# Mutating a nanobody against a thermonuclease family protein

The nanobody covers a surface of its target, a bacterial thermonuclease family protein, where helices, strands and loops meet. Tyrosine, tryptophan and valine side chains offer nonpolar contacts there, among several arginines and a glutamate.

Target sequence: MNVPVLSYLLVLGLLGACSSGASQSGEGSVIEGTAVVVDGDGVEIDGRKIRLFGIDAPETGQYCERDDGVRWRCGQYSTVELDRLAGGRRLSCEVKDVDPYDRPVAVCRAGDRDIAAEQVRGGWAVAYRRYSERYIELEDEARRARRGVWQGSFEKPWDWRRRMREN

Starting binder: QVQLQESGGGLVQPGGSLRLSCAASGSGITPYLMGWYRQDPGKGRELVALITRSGNIDYAGSVKGRFTISRDNAKNTVYLEMSSLKPEDTAVYYCNALVTINGEIAHIFWGQGTQVTVSS

Here is the predicted structure of the unmutated complex.
Amino acid sequence: MNVPVLSYLLVLGLLGACSSGASQSGEGSVIEGTAVVVDGDGVEIDGRKIRLFGIDAPETGQYCERDDGVRWRCGQYSTVELDRLAGGRRLSCEVKDVDPYDRPVAVCRAGDRDIAAEQVRGGWAVAYRRYSERYIELEDEARRARRGVWQGSFEKPWDWRRRMREN
Amino acid sequence: QVQLQESGGGLVQPGGSLRLSCAASGSGITPYLMGWYRQDPGKGRELVALITRSGNIDYAGSVKGRFTISRDNAKNTVYLEMSSLKPEDTAVYYCNALVTINGEIAHIFWGQGTQVTVSS
């Protein structure tokens, strides 16, 4: 069997072609299963990491600041809130996009509840306005009510990630 | 409406032990995340330990192996068992909780604090 040589070359070709094909057919598909929460905007179903569409949550190590100057680990609270909404529950995730890291980007529901919408409405994630208007009104509601991260000041998650990379 | 009541602080010798408790009260509440922060005079408030309703735990590195967090979901109460106490553990310890009311959006609450003093 030419398995060592053919397997090496065919595996590289097949991985590239199969992965690309699955990514192209992923939009509009549905991923269903029991969720494990990864962070404030990510879940895992059957070992597959899924990013929640249209939102960005504080990173797990990220701190926010209350108006009285008290710093608190808001990224951990955002993760725990998503775990309350979705952890150990069966989700139905409609794929809207695939990110540069080949992760499905999806709208996920626990029953009738859009879990990204709940994260934003509670102030545990920001709307990712440059990519979707889906959650902007819920973010405005959370901000006006001073919920979650809106109770004080915080670095936007994308700015926090950029600063951490440069330091 | 939602109140967090700490107890169990006090004065203890180095190497000693204390057990802190914090009970959450209020109509229709479900505490999901409970835990402890502490504050030295003149320093910021730092995380000590957090525990989820399902029992997932996160400790600060400075207390791992010496402190144990636990909770009783039926009583909405979190405990911190502190052992091998050191003078640097002297602080006001604050209970903290992420709580839903009638299944609504979760909000953060803080206790009044309880003093722990480890005498030299």

Residues are numbered sequentially along each chain, without an antibody numbering scheme. All structures and effects on binding described here are inferred by computation, not observed in experiments.

At the start, the binder's Leu33, Leu98 and Ile108 gather around target Tyr77, while its Tyr37 and Asn96 form hydrogen bonds with that tyrosine. Binder Asp58 makes a salt bridge with target Arg73.

## Design 1: histidine 107 to tyrosine

Q: What follows from mutating histidine 107 to tyrosine in the binder's CDR3 loop?

A: The design is more likely to bind, by the model. His107 only grazes target Arg147, whereas Tyr107 rests against it, perhaps because the larger ring offers the arginine more surface. The mutation is carried forward.

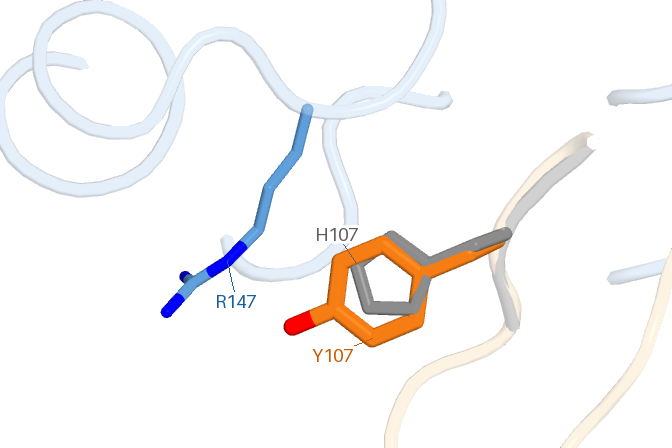
Histidine 107 to tyrosine beside target Arg147, with the old side chain gray, the new one orange and the target blue. Dashes in these pictures mark polar contacts in a single prediction; the text follows the consensus of the predictions, so the two can differ.

## Design 2: leucine 33 to methionine

Q: How does changing leucine 33 to methionine in CDR1 compare with the best design so far?

A: It is strongly disfavored by the calculation. Leu33 lies against target Tyr77 and Val80, and with methionine the binder cannot be placed reliably. Branched leucine may fit this patch better than a longer, more flexible chain. Leu33 stays.

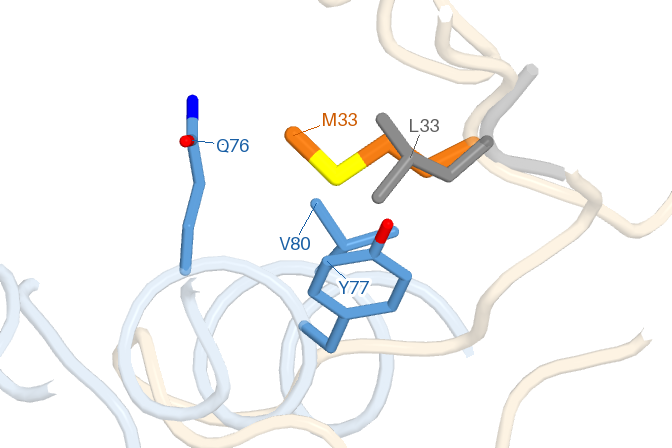
Leucine 33 to methionine, laid onto the earlier design's pose, with target Gln76, Tyr77 and Val80.

## Design 3: tyrosine 32 to isoleucine, aspartate 58 to valine, alanine 106 to aspartate

Q: What happens when tyrosine 32 to isoleucine, aspartate 58 to valine and alanine 106 to aspartate come together?

A: By the model, binding becomes far less likely, and none is kept. Ile32 preserves the contact with target Arg84. In CDR2, Val58 touches target Gln76 but gives up aspartate's hydrogen bond to it and the salt bridge to target Arg73.

Ala106 hardly reaches the target, while Asp106 pairs with target Arg84 and also presses its negative charge against target Glu81. That repulsion may contribute, although no mutation is isolated here.

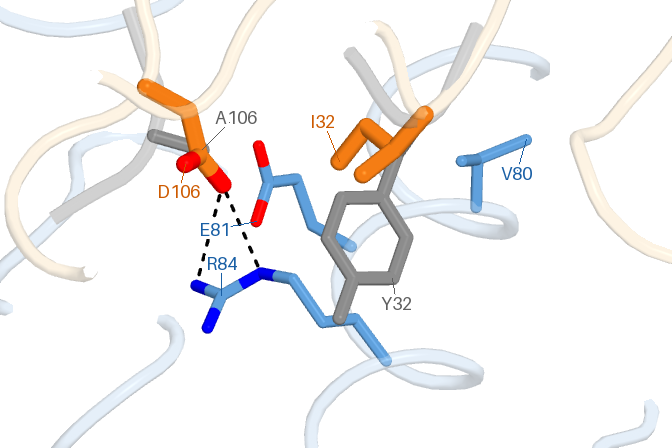
Alanine 106 to aspartate and tyrosine 32 to isoleucine, with target Val80, Glu81 and Arg84.

## Design 4: tyrosine 32 to asparagine, asparagine 96 to glutamate, isoleucine 105 to alanine

Q: How does the binder fare with tyrosine 32 to asparagine, asparagine 96 to glutamate and isoleucine 105 to alanine?

A: The calculation heavily disfavors the set, which is dropped. Asn32 keeps little of tyrosine's contact with target Arg84, and Ala105 loses isoleucine's hold on target Arg121 and Arg147. Glu96 still hydrogen-bonds to target Tyr77, but binder Tyr37 no longer does. Lost packing or a charge beside the nonpolar patch could each be responsible.

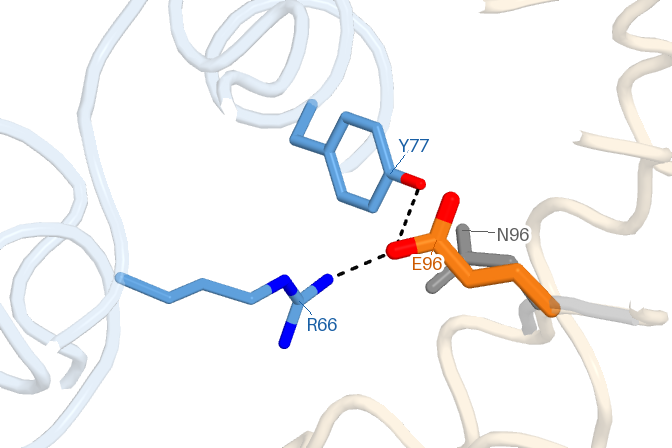
Asparagine 96 to glutamate, with target Arg66 and Tyr77.

## Design 5: aspartate 58 to arginine

Q: What does a charge reversal, aspartate 58 to arginine, do?

A: The design is about as likely to bind, by the model, and Asp58 stays. Arg58 keeps the hydrogen bond to target Gln76 but replaces the salt bridge to target Arg73 with neighboring positive charges. This suggests the bridge is worth little, as is common for ion pairs exposed to water.

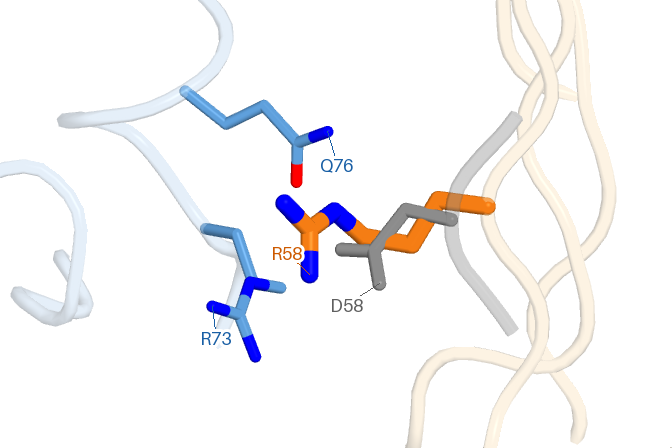
Aspartate 58 to arginine, with target Arg73 and Gln76.

## Design 6: glutamate 104 to glycine

Q: What is the effect of glutamate 104 to glycine in CDR3?

A: The calculation has no real preference, so Glu104 remains. Its backbone hydrogen bond to target Arg84 fades to a faint contact with glycine, while binder Trp110 gains contact with target Val70. These changes may be minor, or may cancel.

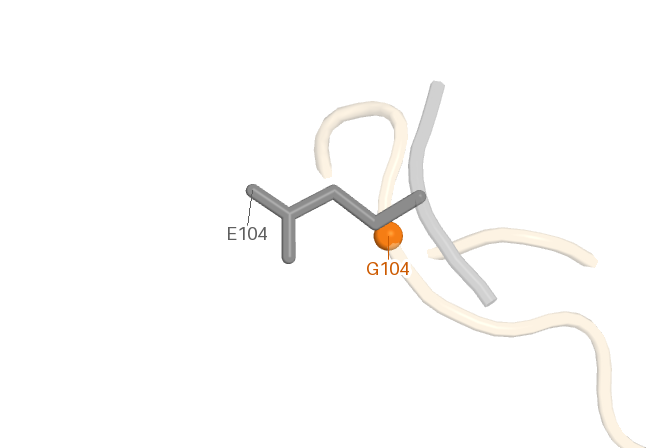
Glutamate 104 to glycine, with no target residue near enough to be drawn.

## Design 7: aspartate 58 to leucine

Q: How does aspartate 58 to leucine turn out?

A: It is favored by the calculation and becomes the best design so far. Leu58 trades the salt bridge to target Arg73 and the hydrogen bond to target Gln76 for packing against that glutamine. Leucine may gain by covering this surface without the cost of stripping water from a charge. Elsewhere, binder Tyr107 loses its contact with target Arg147.

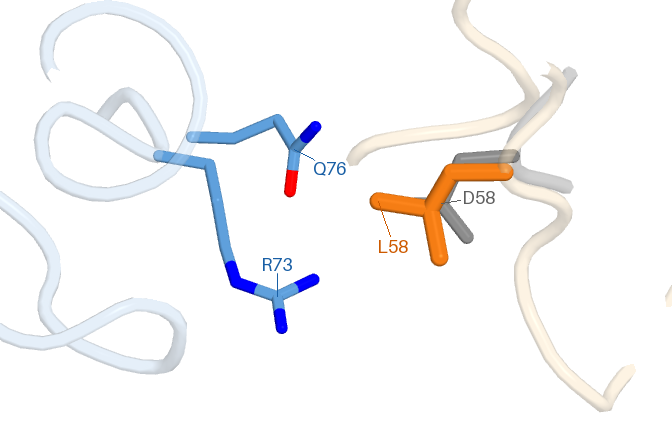
Aspartate 58 to leucine, with target Arg73 and Gln76.

## Design 8: tyrosine 32 to asparagine, leucine 58 to aspartate, isoleucine 105 to leucine

Q: What comes of combining tyrosine 32 to asparagine, leucine 58 to aspartate and isoleucine 105 to leucine?

A: The model rates this design more likely to bind, and all three mutations are carried forward. Asp58 exchanges packing against target Gln76 for the salt bridge to target Arg73. Asn32 only brushes target Arg84, where tyrosine had rested, and binder Thr100 gains a hydrogen bond to that arginine. Leu105 keeps contact with target Arg147 but releases target Arg121.

Since position 58 simply reverts, the advance over design 1 lies with Asn32, Leu105 or both. The Thr100 bond also accompanies Asn32 in design 4, so the smaller residue may make room for it.

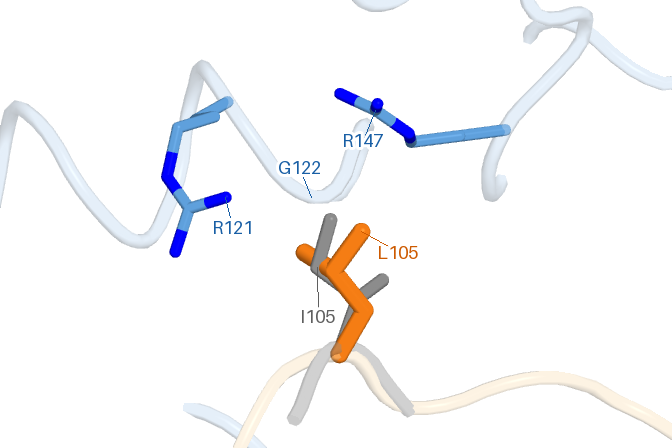
Isoleucine 105 to leucine, with target Arg121, Gly122 and Arg147.

## Design 9: threonine 100 to asparagine, glutamate 104 to arginine, alanine 106 to leucine

Q: What results from threonine 100 to asparagine, glutamate 104 to arginine and alanine 106 to leucine, all in CDR3?

A: The design is much less likely to bind, by the model, and is set aside. Beforehand, Thr100 and the Glu104 backbone hydrogen-bond to target Arg84, and Ala106 skims target Glu81 and Trp124. Afterward, no dependable arrangement of the complex emerges. A lost bond, added positive charge near arginines and crowding at 106 are all possible causes.

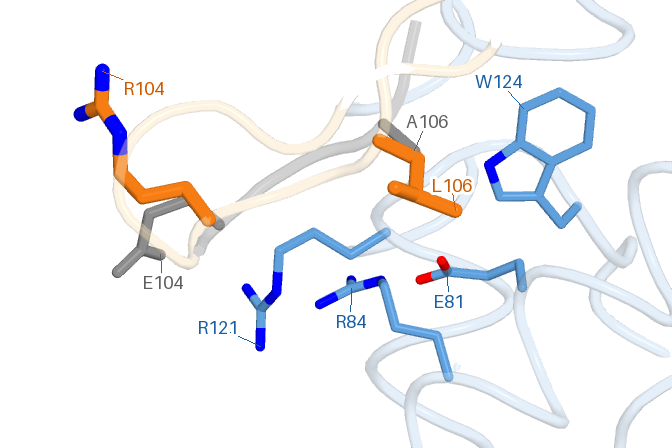
Alanine 106 to leucine and glutamate 104 to arginine, with target Glu81, Arg84, Arg121 and Trp124.

## Design 10: leucine 105 to tryptophan

Q: How does leucine 105 to tryptophan compare with the best design so far?

A: The calculation disfavors it, so Leu105 stays. Leucine touches target Arg147, and tryptophan extends that contact to target Arg121 and Gly122, with further packing gained elsewhere. The contacts do not explain the result, a reminder that touching more surface need not improve predicted binding.

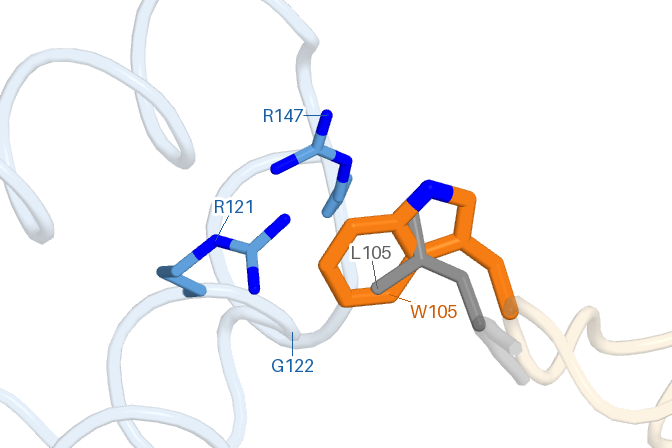
Leucine 105 to tryptophan, with target Arg121, Gly122 and Arg147.

## Design 11: glutamate 104 to tyrosine

Q: What follows from glutamate 104 to tyrosine?

A: The modelled likelihood of binding is essentially unchanged, and the mutation is not adopted. Tyr104 retains the backbone hydrogen bond to target Arg84 and adds packing and a hydrogen bond with target Arg121. Those additions apparently bring little net benefit.

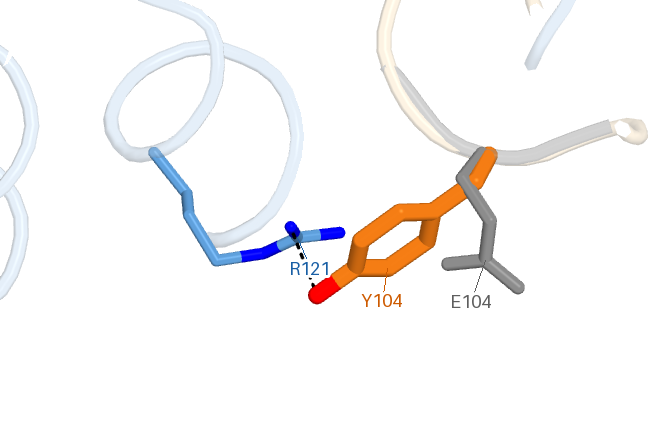
Glutamate 104 to tyrosine, with target Arg121.

## Design 12: leucine 105 to isoleucine, tyrosine 107 to glutamine, isoleucine 108 to aspartate

Q: How do leucine 105 to isoleucine, tyrosine 107 to glutamine and isoleucine 108 to aspartate fare together?

A: They make binding less likely, by the model, and are discarded. The binder sits differently, with Ile105 away from target Arg147. Gln107 grazes target Tyr77, whereas Tyr107 has no stable contact.

Ile108 nestles among target Trp72, Tyr77 and Trp124, but Asp108 instead forms a salt bridge with target Arg73. A charge suits that aromatic patch poorly and plausibly drives the shift, though the other mutations may share in it.

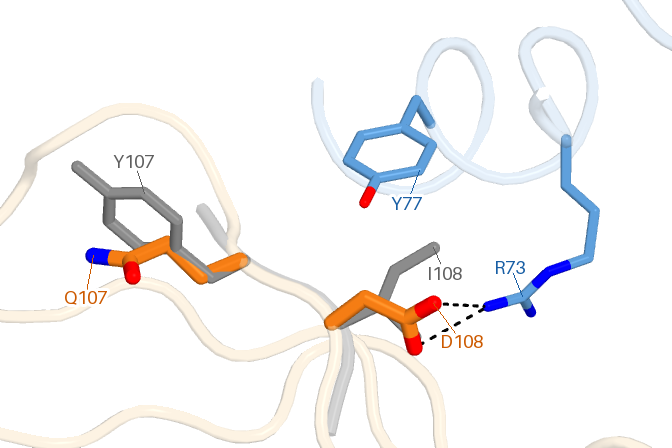
Isoleucine 108 to aspartate and tyrosine 107 to glutamine, with the old binder laid onto the new pose beside target Arg73 and Tyr77.

## Design 13: glutamate 104 to proline

Q: What does glutamate 104 to proline do?

A: It is neither favored nor disfavored by the calculation, and Glu104 is retained. The backbone hydrogen bond to target Arg84 survives, and binder Leu98 and Ala106 gain contact with target Glu81. With glycine, tyrosine and proline all tolerated, this side chain seems to matter little.

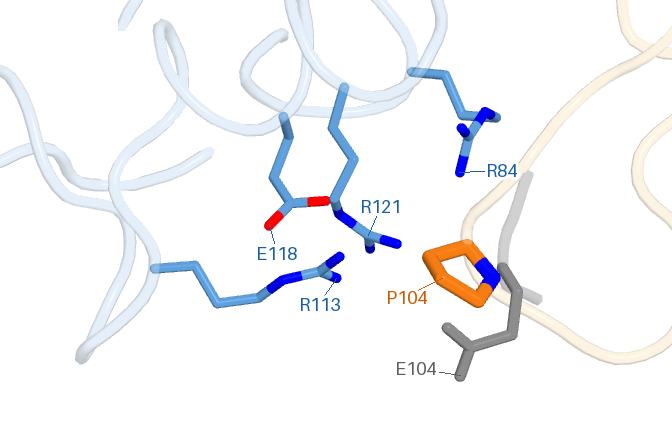
Glutamate 104 to proline, with target Arg84, Arg113, Glu118 and Arg121.

## Design 14: asparagine 32 to serine, leucine 50 to isoleucine, aspartate 58 to histidine

Q: What is the joint effect of asparagine 32 to serine, leucine 50 to isoleucine and aspartate 58 to histidine?

A: The combination is disfavored by the calculation and goes no further. Ser32, like asparagine, scarcely meets the target. Binder residue 50 shifts its contact from target Tyr77 to Gln76, and His58 leans on target Arg73 without the salt bridge. Because that bridge appears dispensable, lost contact with Tyr77 is a plausible cause, but it is not tested alone.

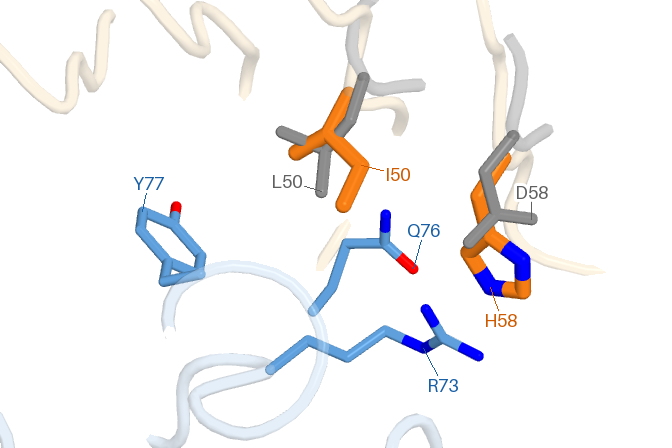
Aspartate 58 to histidine and leucine 50 to isoleucine, with target Arg73, Gln76 and Tyr77.

## Design 15: asparagine 96 to phenylalanine

Q: How does asparagine 96 to phenylalanine turn out?

A: By the model, the design is far less likely to bind, and Asn96 stays. Asparagine both touches and hydrogen-bonds to target Tyr77, whereas the phenylalanine variant yields no trustworthy placement. Its ring cannot supply that bond and is probably too bulky for the space.

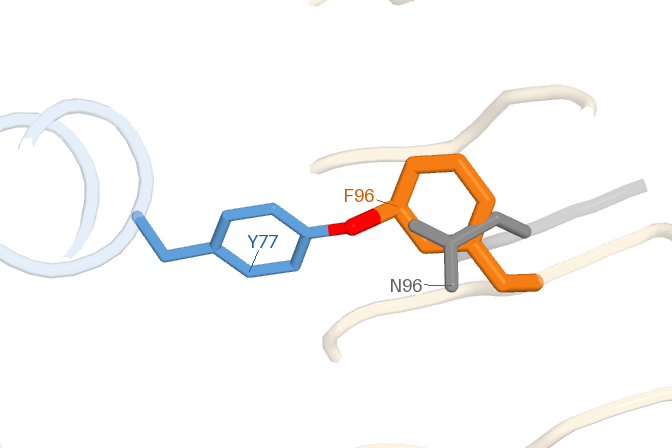
Asparagine 96 to phenylalanine, with target Tyr77.

## The resulting binder

Design 8 is the best overall and is far more likely to bind than the starting nanobody, by the model. It carries tyrosine 32 to asparagine, isoleucine 105 to leucine and histidine 107 to tyrosine, and its interface is predicted with confidence.

Final binder: QVQLQESGGGLVQPGGSLRLSCAASGSGITPNLMGWYRQDPGKGRELVALITRSGNIDYAGSVKGRFTISRDNAKNTVYLEMSSLKPEDTAVYYCNALVTINGELAYIFWGQGTQVTVSS

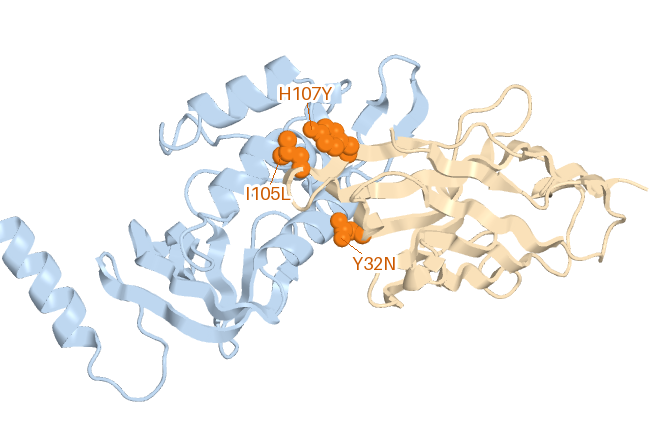
The whole final complex, with the target pale blue, the binder pale orange and the side chains that differ from the start as orange spheres.

## What this target wants from a binder

The predictions favor branched nonpolar side chains around target Tyr77 and its neighbors Trp72, Val80 and Trp124. The binder supplies Leu33, Leu50, Leu98 and Ile108, with hydrogen bonds from Tyr37 and a compact Asn96. Its framework residues Arg45 and Trp110 extend the interface to target Val70.

Near target Arg84, the favored binder has asparagine at 32, a small Ala106, and hydrogen bonds from Thr100 and the backbone at 104. Leucine is preferred to tryptophan at 105, beside target Arg147. Tyrosine is preferred to histidine at 107, although its contact does not persist. Binder position 104 accepts varied side chains, and 58 needs no salt bridge, with leucine favored over aspartate when compared alone.

The predictions argue most directly against methionine at 33, phenylalanine at 96 and tryptophan at 105. Acidic residues at binder positions 96, 106 and 108 also look risky, though that evidence comes only from combined mutations.